# Exploring a nanobody interface with UPF0235 protein LEP1GSC192_0262

The target is the bacterial UPF0235 protein LEP1GSC192_0262: MPGRSAVKIQIRVKPNSKKPSVTKGEDGVWVIAVKEPAIEGKANDAVVRAVAEEFGLAPSKVKILKGEKSKLKLLEVYD

The starting binder is this nanobody, numbered sequentially along its chain: QVQLQESGGGLVQAGGSLRLSCAASGNSRDLRRMGWYRQAPGKEREFVAAITRLGTTKYADSVKGRFTISRDNAKNTVYLQMNSLKPEDTAVYYCASGVGDYWGQGTQVTVSS

Computed backbone of the complex, before any changes:
């Protein structure tokens, strides 16, 4: 099989949200609200799961490429 | 539980265009990622294009620049605009949800030289 290219998406994380959601902002950046706090990777894990669900993929297919400690992140999805 | 119905296939000359439609119904979780696959005679079904609920697209290398996937979430309808068609694009085109978890019945596209 030929090598697979990954899809990259930019996201903005809103941690500590009472109502989790996945939406798209006016700039095309995904806005992901998660219940988890932005500590010890908890919000990051929730973001990975939320993105994987939107693609119908296992969480292992989603990686954070840039912005691991930032609310603005670049993710790679192996679709 | 998920129903997918393709339309828009037909016979077209090389260089021509067709627009496929896929009307979808079912649970919104099952309709998040939608896409198109195709199967030519004697070959395995292959990925063509996919689109997420928020509009992120992916294309097979063989169709990049010629095909455009889009969707209308209000109508639960996914489209495939196929331009610059080649005889090699001849196949039954299937609408799919998820990564192939649900399929439509298919619509035939035949590109003559």

All structures here, and all gains, losses and ties, are computed rather than measured.

## 1. Arg53Leu

If you tried Arg53Leu in the binder's CDR2, what would you anticipate? A large decline in predicted binding against the template, meaning the best design so far. Arg53 forms a salt bridge with target Glu54 and a hydrogen bond to the backbone of target Val22. Leucine's side chain can make neither, which probably explains why the variant has no reliable pose.

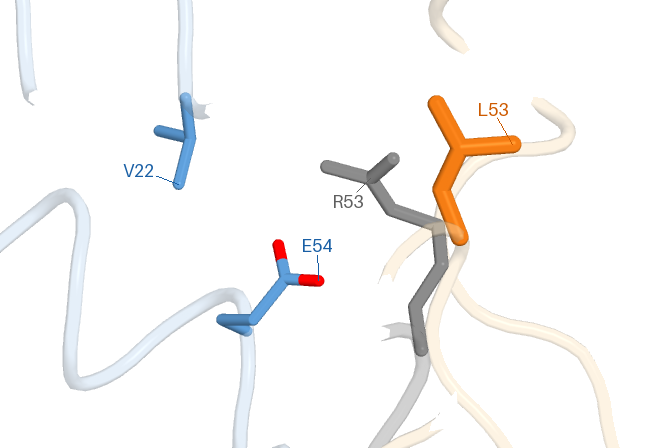
Arg53Leu beside target Val22 and Glu54, with the old side chain gray, the new one orange and target residues blue. In every panel, a dashed line is a polar contact in that particular model; only those that persist from model to model count as bonds in the text.

## 2. Thr52Asp

Is predicted binding preserved with Thr52Asp, also in CDR2? No, it is greatly reduced. Thr52 rests against target Phe55, whereas the variant cannot be placed with confidence. A carboxylate is likely a poor partner for an aromatic face, especially next to the target's acidic Glu54.

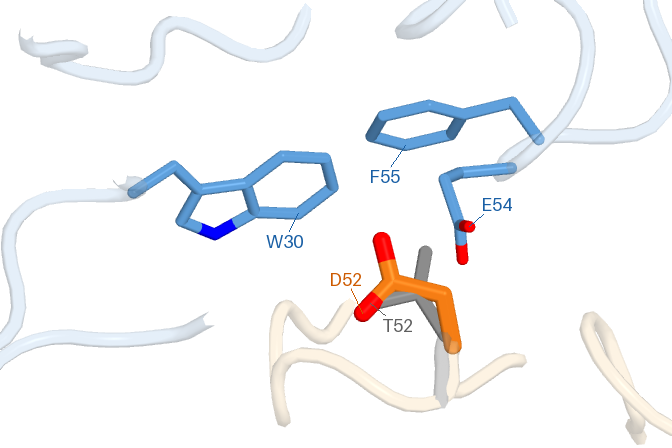
Thr52Asp laid onto the template's pose, with target Trp30, Glu54 and Phe55.

## 3. Thr56Gly

Does Thr56Gly make the binder stick better in the model? No, it makes predicted binding much worse. Thr56 is another CDR2 contact with target Phe55. Glycine removes that side chain and frees the backbone, and either change could account for the uncertain pose.

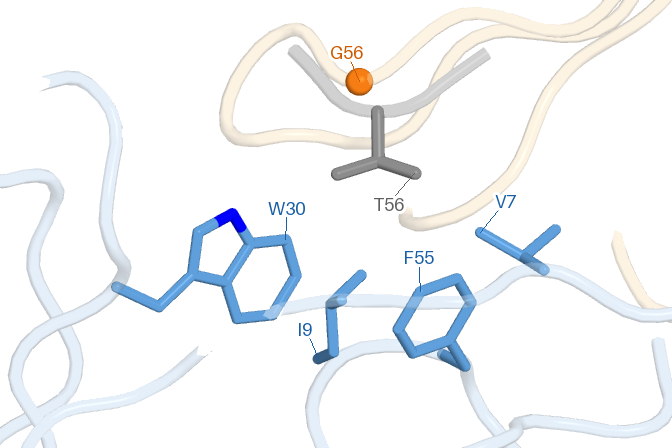
Thr56Gly near target Val7, Ile9, Trp30 and Phe55.

## 4. Leu54Trp

Does Leu54Trp tighten or loosen the modelled complex? It loosens it greatly, leaving no dependable pose. Leu54, in CDR2, lies against the target's strand residues Val22, Thr23, Lys24 and Trp30, and its backbone hydrogen-bonds to Lys24. Tryptophan is also hydrophobic, but may be too bulky to fit there.

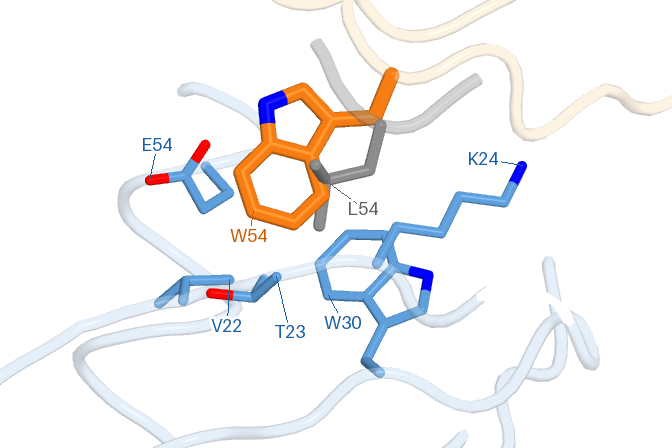
Leu54Trp among target Val22, Thr23, Lys24 and Trp30.

## 5. Thr56Lys

What would you expect from Thr56Lys? A decline in predicted binding, though smaller than with glycine. Threonine's contact with target Phe55 gives way to an unsettled pose. Lysine's long chain offers some nonpolar surface, but its charged tip probably suits this hydrophobic spot poorly.

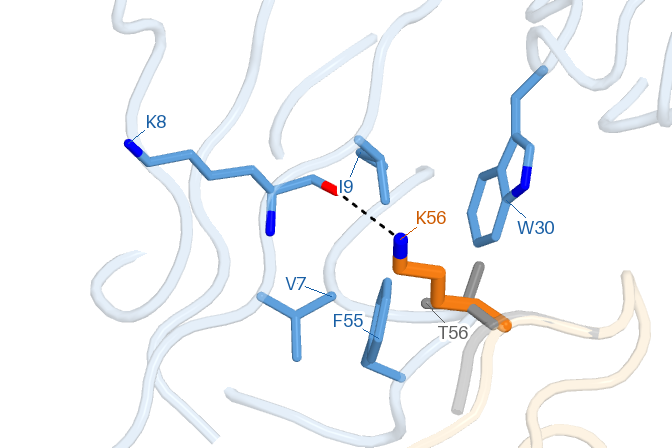
Thr56Lys near target Val7, Ile9, Trp30 and Phe55.

## 6. Lys58Ser

Does predicted binding survive Lys58Ser in CDR2? Yes, it is essentially preserved, and the template stays. Lys58 touches target Val7 and Asp79 and hydrogen-bonds to the Asp79 backbone. Serine gives up the packing but makes its own hydrogen bond to Asp79, suggesting that a long, charged side chain is optional here.

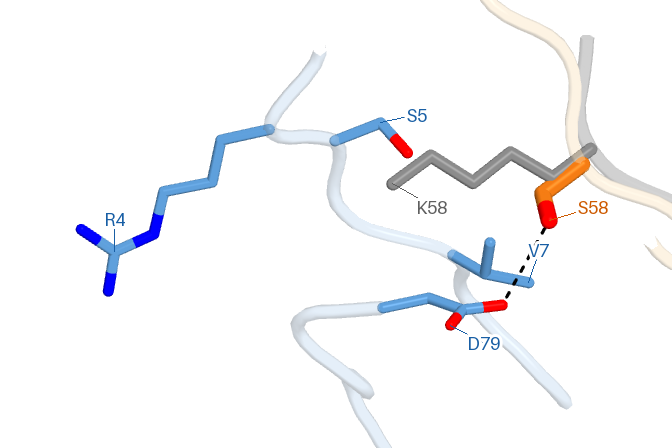
Lys58Ser with target Ser5, Val7 and Asp79.

## 7. Thr52Tyr

Would Thr52Tyr give the modelled binder a better grip? No, predicted binding is worse, though less so than with aspartate. An aromatic ring could in principle pair with target Phe55, which threonine touches, yet no convincing pose emerges. Tyrosine may be too large for the space.

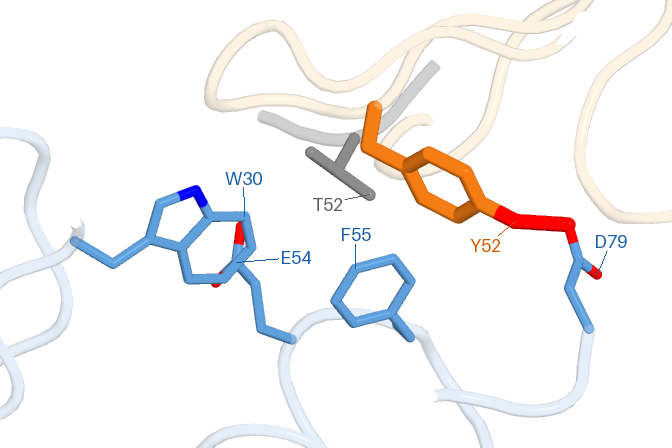
Thr52Tyr near target Trp30, Glu54, Phe55 and Asp79.

## 8. Arg32Gln

In the computed complex, does Arg32Gln in CDR1 tighten or loosen the hold? It loosens it sharply. Arg32 lies along the target's helical Glu53 and Glu54 and forms salt bridges with both. Glutamine is polar but neutral, so the lost charge pairing is a likely reason the pose becomes doubtful.

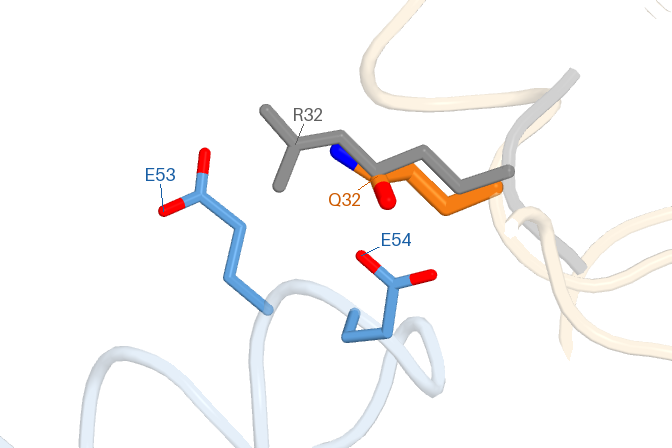
Arg32Gln facing target Glu53 and Glu54.

## 9. Leu54Glu

If you tried Leu54Glu, what outcome would you anticipate? A steep decline in predicted binding, with no trustworthy pose. Glutamate puts a charge where leucine covers target Val22 and Trp30. Burying it is probably costly, even with target Lys24 nearby.

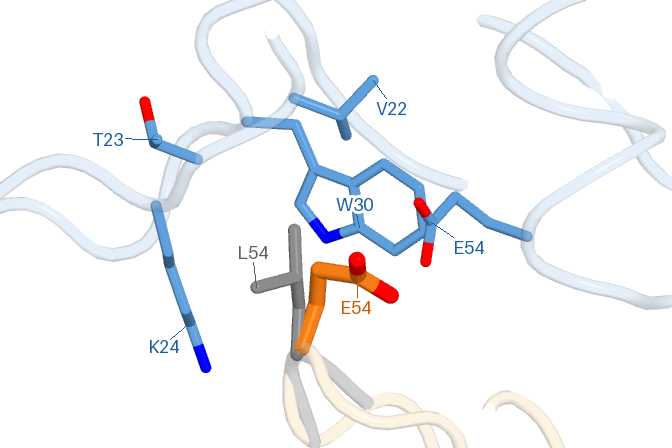
Leu54Glu laid onto the template's pose, with target Val22, Thr23, Lys24 and Trp30.

## 10. Leu54Val

Is binding preserved in the Leu54Val variant? No, it is predicted to fall greatly, and the binder's placement is uncertain. Valine stays hydrophobic but is shorter and branches closer to the backbone. It may fail to reach the target surface around Trp30 that leucine covers.

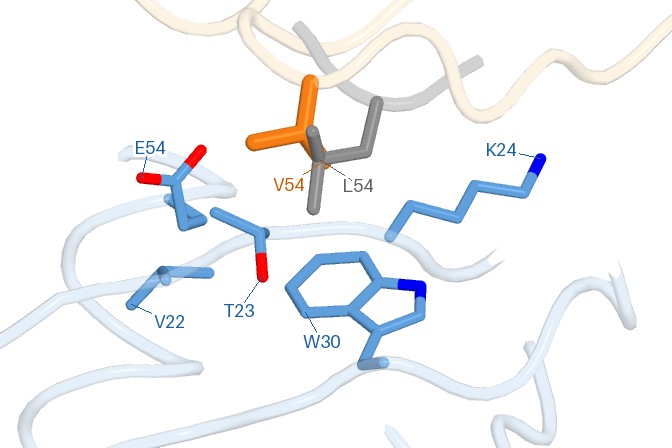
Leu54Val among target Val22, Thr23, Lys24 and Trp30.

## 11. Leu54Gln

Does Leu54Gln help the binder stick? No, predicted binding is much worse, again without a credible pose. Glutamine is near leucine in size, but brings a polar amide to the target's Val22 and Trp30. Together, the replacements here suggest that both leucine's shape and its nonpolar character matter.

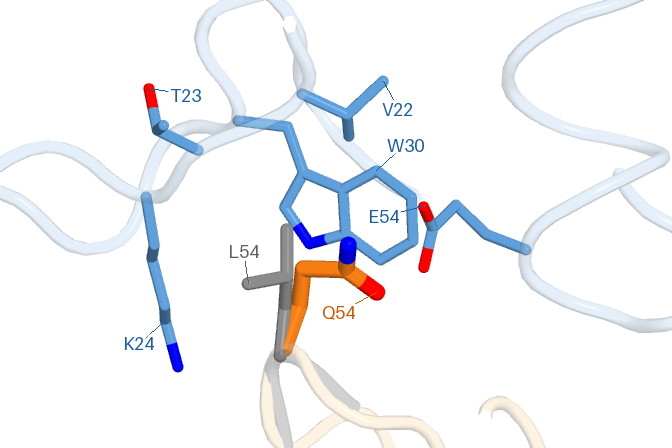
Leu54Gln laid onto the template's pose, with target Val22, Thr23, Lys24 and Trp30.

## 12. Lys58Arg

Does Lys58Arg tighten or loosen the modelled complex? Neither, so the template stays. Arginine keeps lysine's contacts with target Val7 and Asp79, including the backbone hydrogen bond, and adds a salt bridge to Asp79. As with serine, the contacts change more than the outcome does, perhaps because water competes for these polar groups.

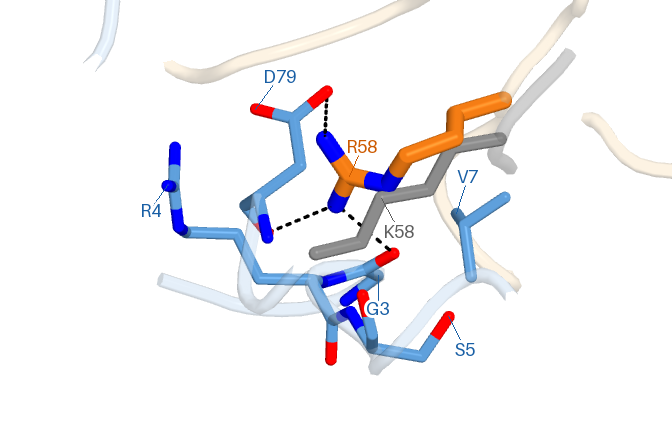
Lys58Arg with target Ser5, Val7 and Asp79.

## 13. Arg29Asn

What would you anticipate from Arg29Asn in CDR1? Essentially no change in predicted binding, and it is not carried forward. Arg29's salt bridge with target Glu53 disappears, and asparagine makes no lasting contact. Meanwhile, binder Arg33 gains a hydrogen bond to the backbone of target Phe55. That may compensate, or the bridge may simply contribute little.

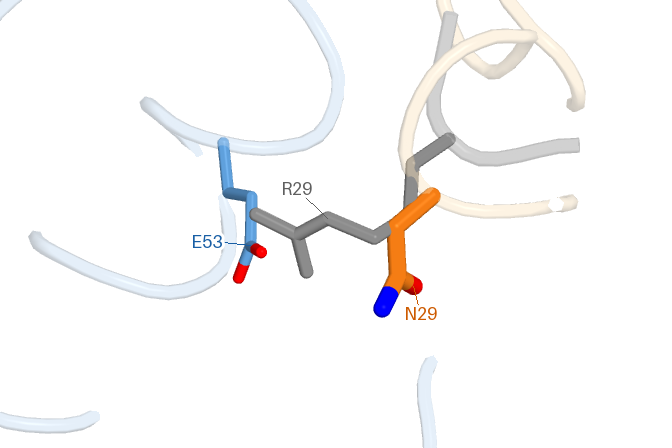
Arg29Asn near target Glu53.

## 14. Arg33Gly

Does predicted binding hold up with Arg33Gly in CDR1? No, it drops sharply. Arg33 both leans on target Phe55 and forms a salt bridge with target Asp79. Glycine does neither, and the pose is no longer well defined. This variant cannot show which loss matters more.

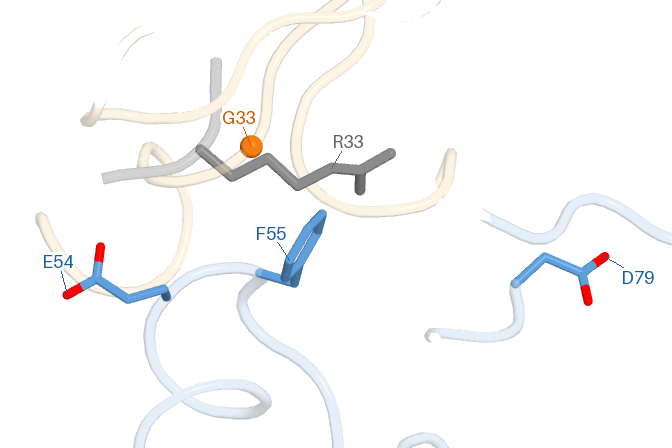
Arg33Gly near target Glu54, Phe55 and Asp79.

## 15. Arg32Ser

Would the binder stick better with Arg32Ser? No, predicted binding is worse and the pose is unclear. Serine lacks the reach and charge that let arginine engage target Glu53 and Glu54. The contacts do not explain why it costs less than glutamine.

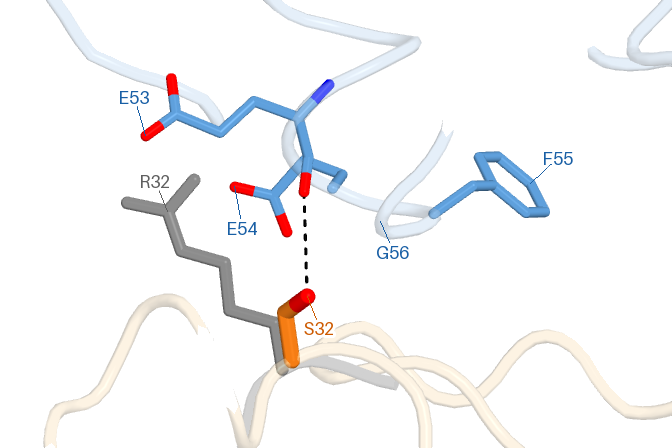
Arg32Ser near target Glu53, Glu54 and Phe55.

## 16. Arg32Leu

In the model, does Arg32Leu tighten or loosen the complex? It loosens it greatly, and no firm pose is found. Leucine might mimic arginine's nonpolar stem, but cannot form salt bridges with target Glu53 and Glu54. Every neutral replacement tried here loses ground, pointing to a need for positive charge.

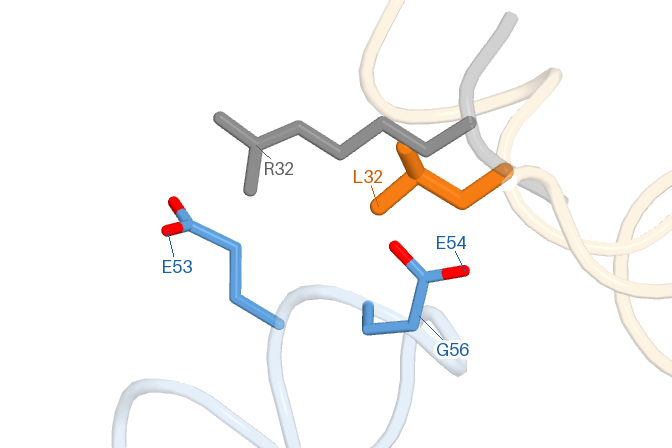
Arg32Leu near target Glu53, Glu54 and Gly56.

## 17. Thr56Val

If you tried Thr56Val, what would you expect? A large improvement in predicted binding, and this variant becomes the template. Valine keeps threonine's contact with target Phe55 and adds target Val7. Swapping a hydroxyl for a methyl preserves the shape while apparently suiting the nonpolar surroundings, a combination that neither glycine nor lysine offers.

Elsewhere, binder Arg33 gains a hydrogen bond to the target's Phe55 backbone and binder Lys58 a salt bridge to target Asp79, while binder Arg29 loses its bridge to target Glu53.

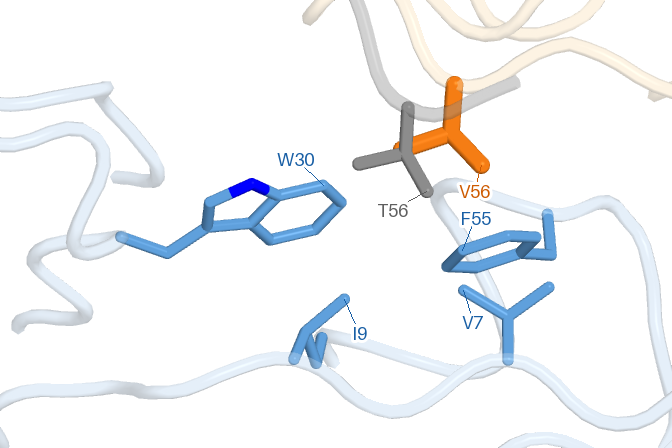
Thr56Val with target Val7, Ile9, Trp30 and Phe55.

## 18. Thr52Ile

Is predicted binding preserved when Thr52Ile joins Val56? It is preserved and greatly improved, so the template now carries both. Where threonine touches only target Phe55, isoleucine also reaches Trp30 and Glu54, although binder Leu54 loses touch with target Thr23. A medium, branched hydrocarbon seems to fill this space without aspartate's charge or tyrosine's bulk.

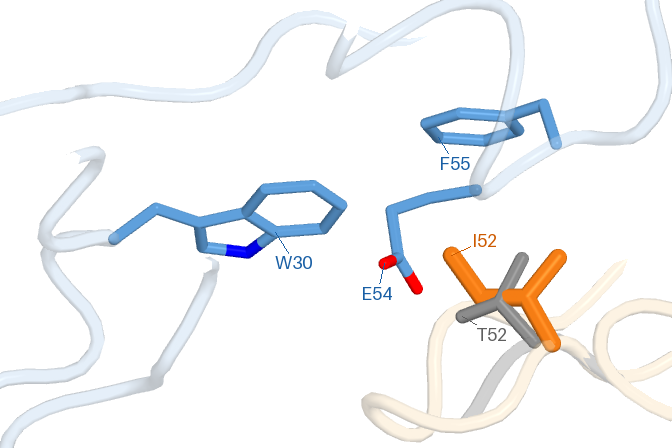
Thr52Ile with target Trp30, Glu54 and Phe55.

## 19. Val99Ser

Does Val99Ser in CDR3 make the binder stick better? No, predicted binding stays roughly where it was, and the template is kept. Valine only grazes the target's loop residues Gly56 and Leu57. Serine hydrogen-bonds to the Gly56 backbone, but binder Lys58 loses its salt bridge to target Asp79, so any gain may be offset.

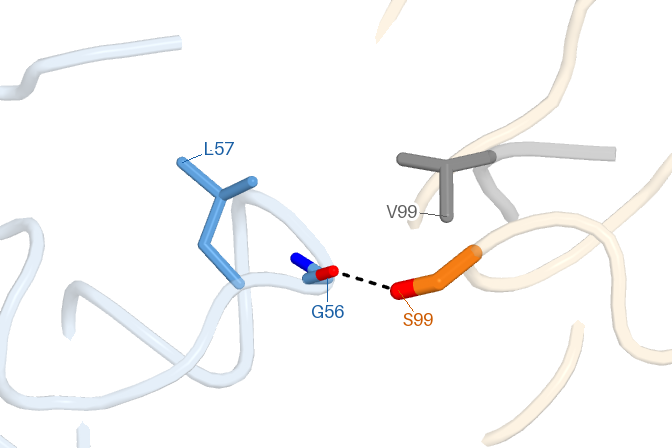
Val99Ser beside target Gly56 and Leu57.

## What this target wants

The best design is Thr52Ile/Thr56Val, with a confidently modelled interface and far better predicted binding than the start: QVQLQESGGGLVQAGGSLRLSCAASGNSRDLRRMGWYRQAPGKEREFVAAIIRLGVTKYADSVKGRFTISRDNAKNTVYLQMNSLKPEDTAVYYCASGVGDYWGQGTQVTVSS

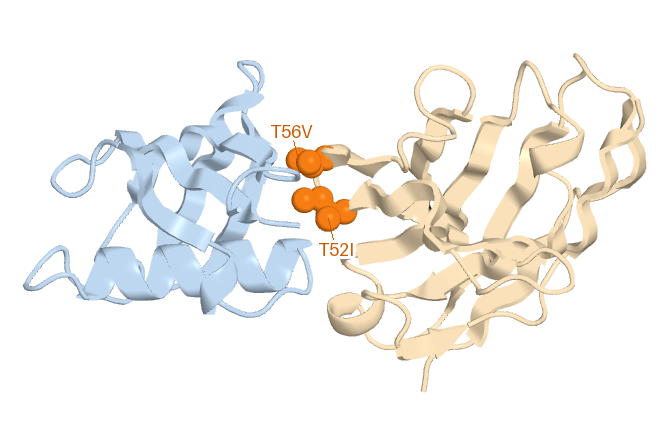
The final complex, with the target pale blue, the binder pale orange and the Thr52Ile/Thr56Val side chains as orange spheres.

The predictions favor a closely fitted hydrophobic center in CDR2. Binder Ile52 and Val56 both meet target Phe55, extending to Trp30 and Val7 respectively. Binder Leu54 covers target Trp30 and hydrogen-bonds through its backbone to Lys24, and it tolerates none of the replacements tried.

Around that center, they favor three binder arginines facing the target's acids: Arg32 with Glu53 and Glu54, Arg33 with Asp79 and the neighboring Phe55, and Arg53 with Glu54 and the Val22 backbone. Binder positions 29, 58 and 99 look more permissive, even though the final model shows Arg29 bridging to target Glu53 again and Lys58 to target Asp79.

The predictions argue against stripping the charge from binder positions 32, 33 or 53, and against charged or ill-fitting side chains at 52, 54 and 56. An extra salt bridge or hydrogen bond at the permissive positions brings no clear computed gain, whereas well-sized nonpolar side chains against target Phe55 do.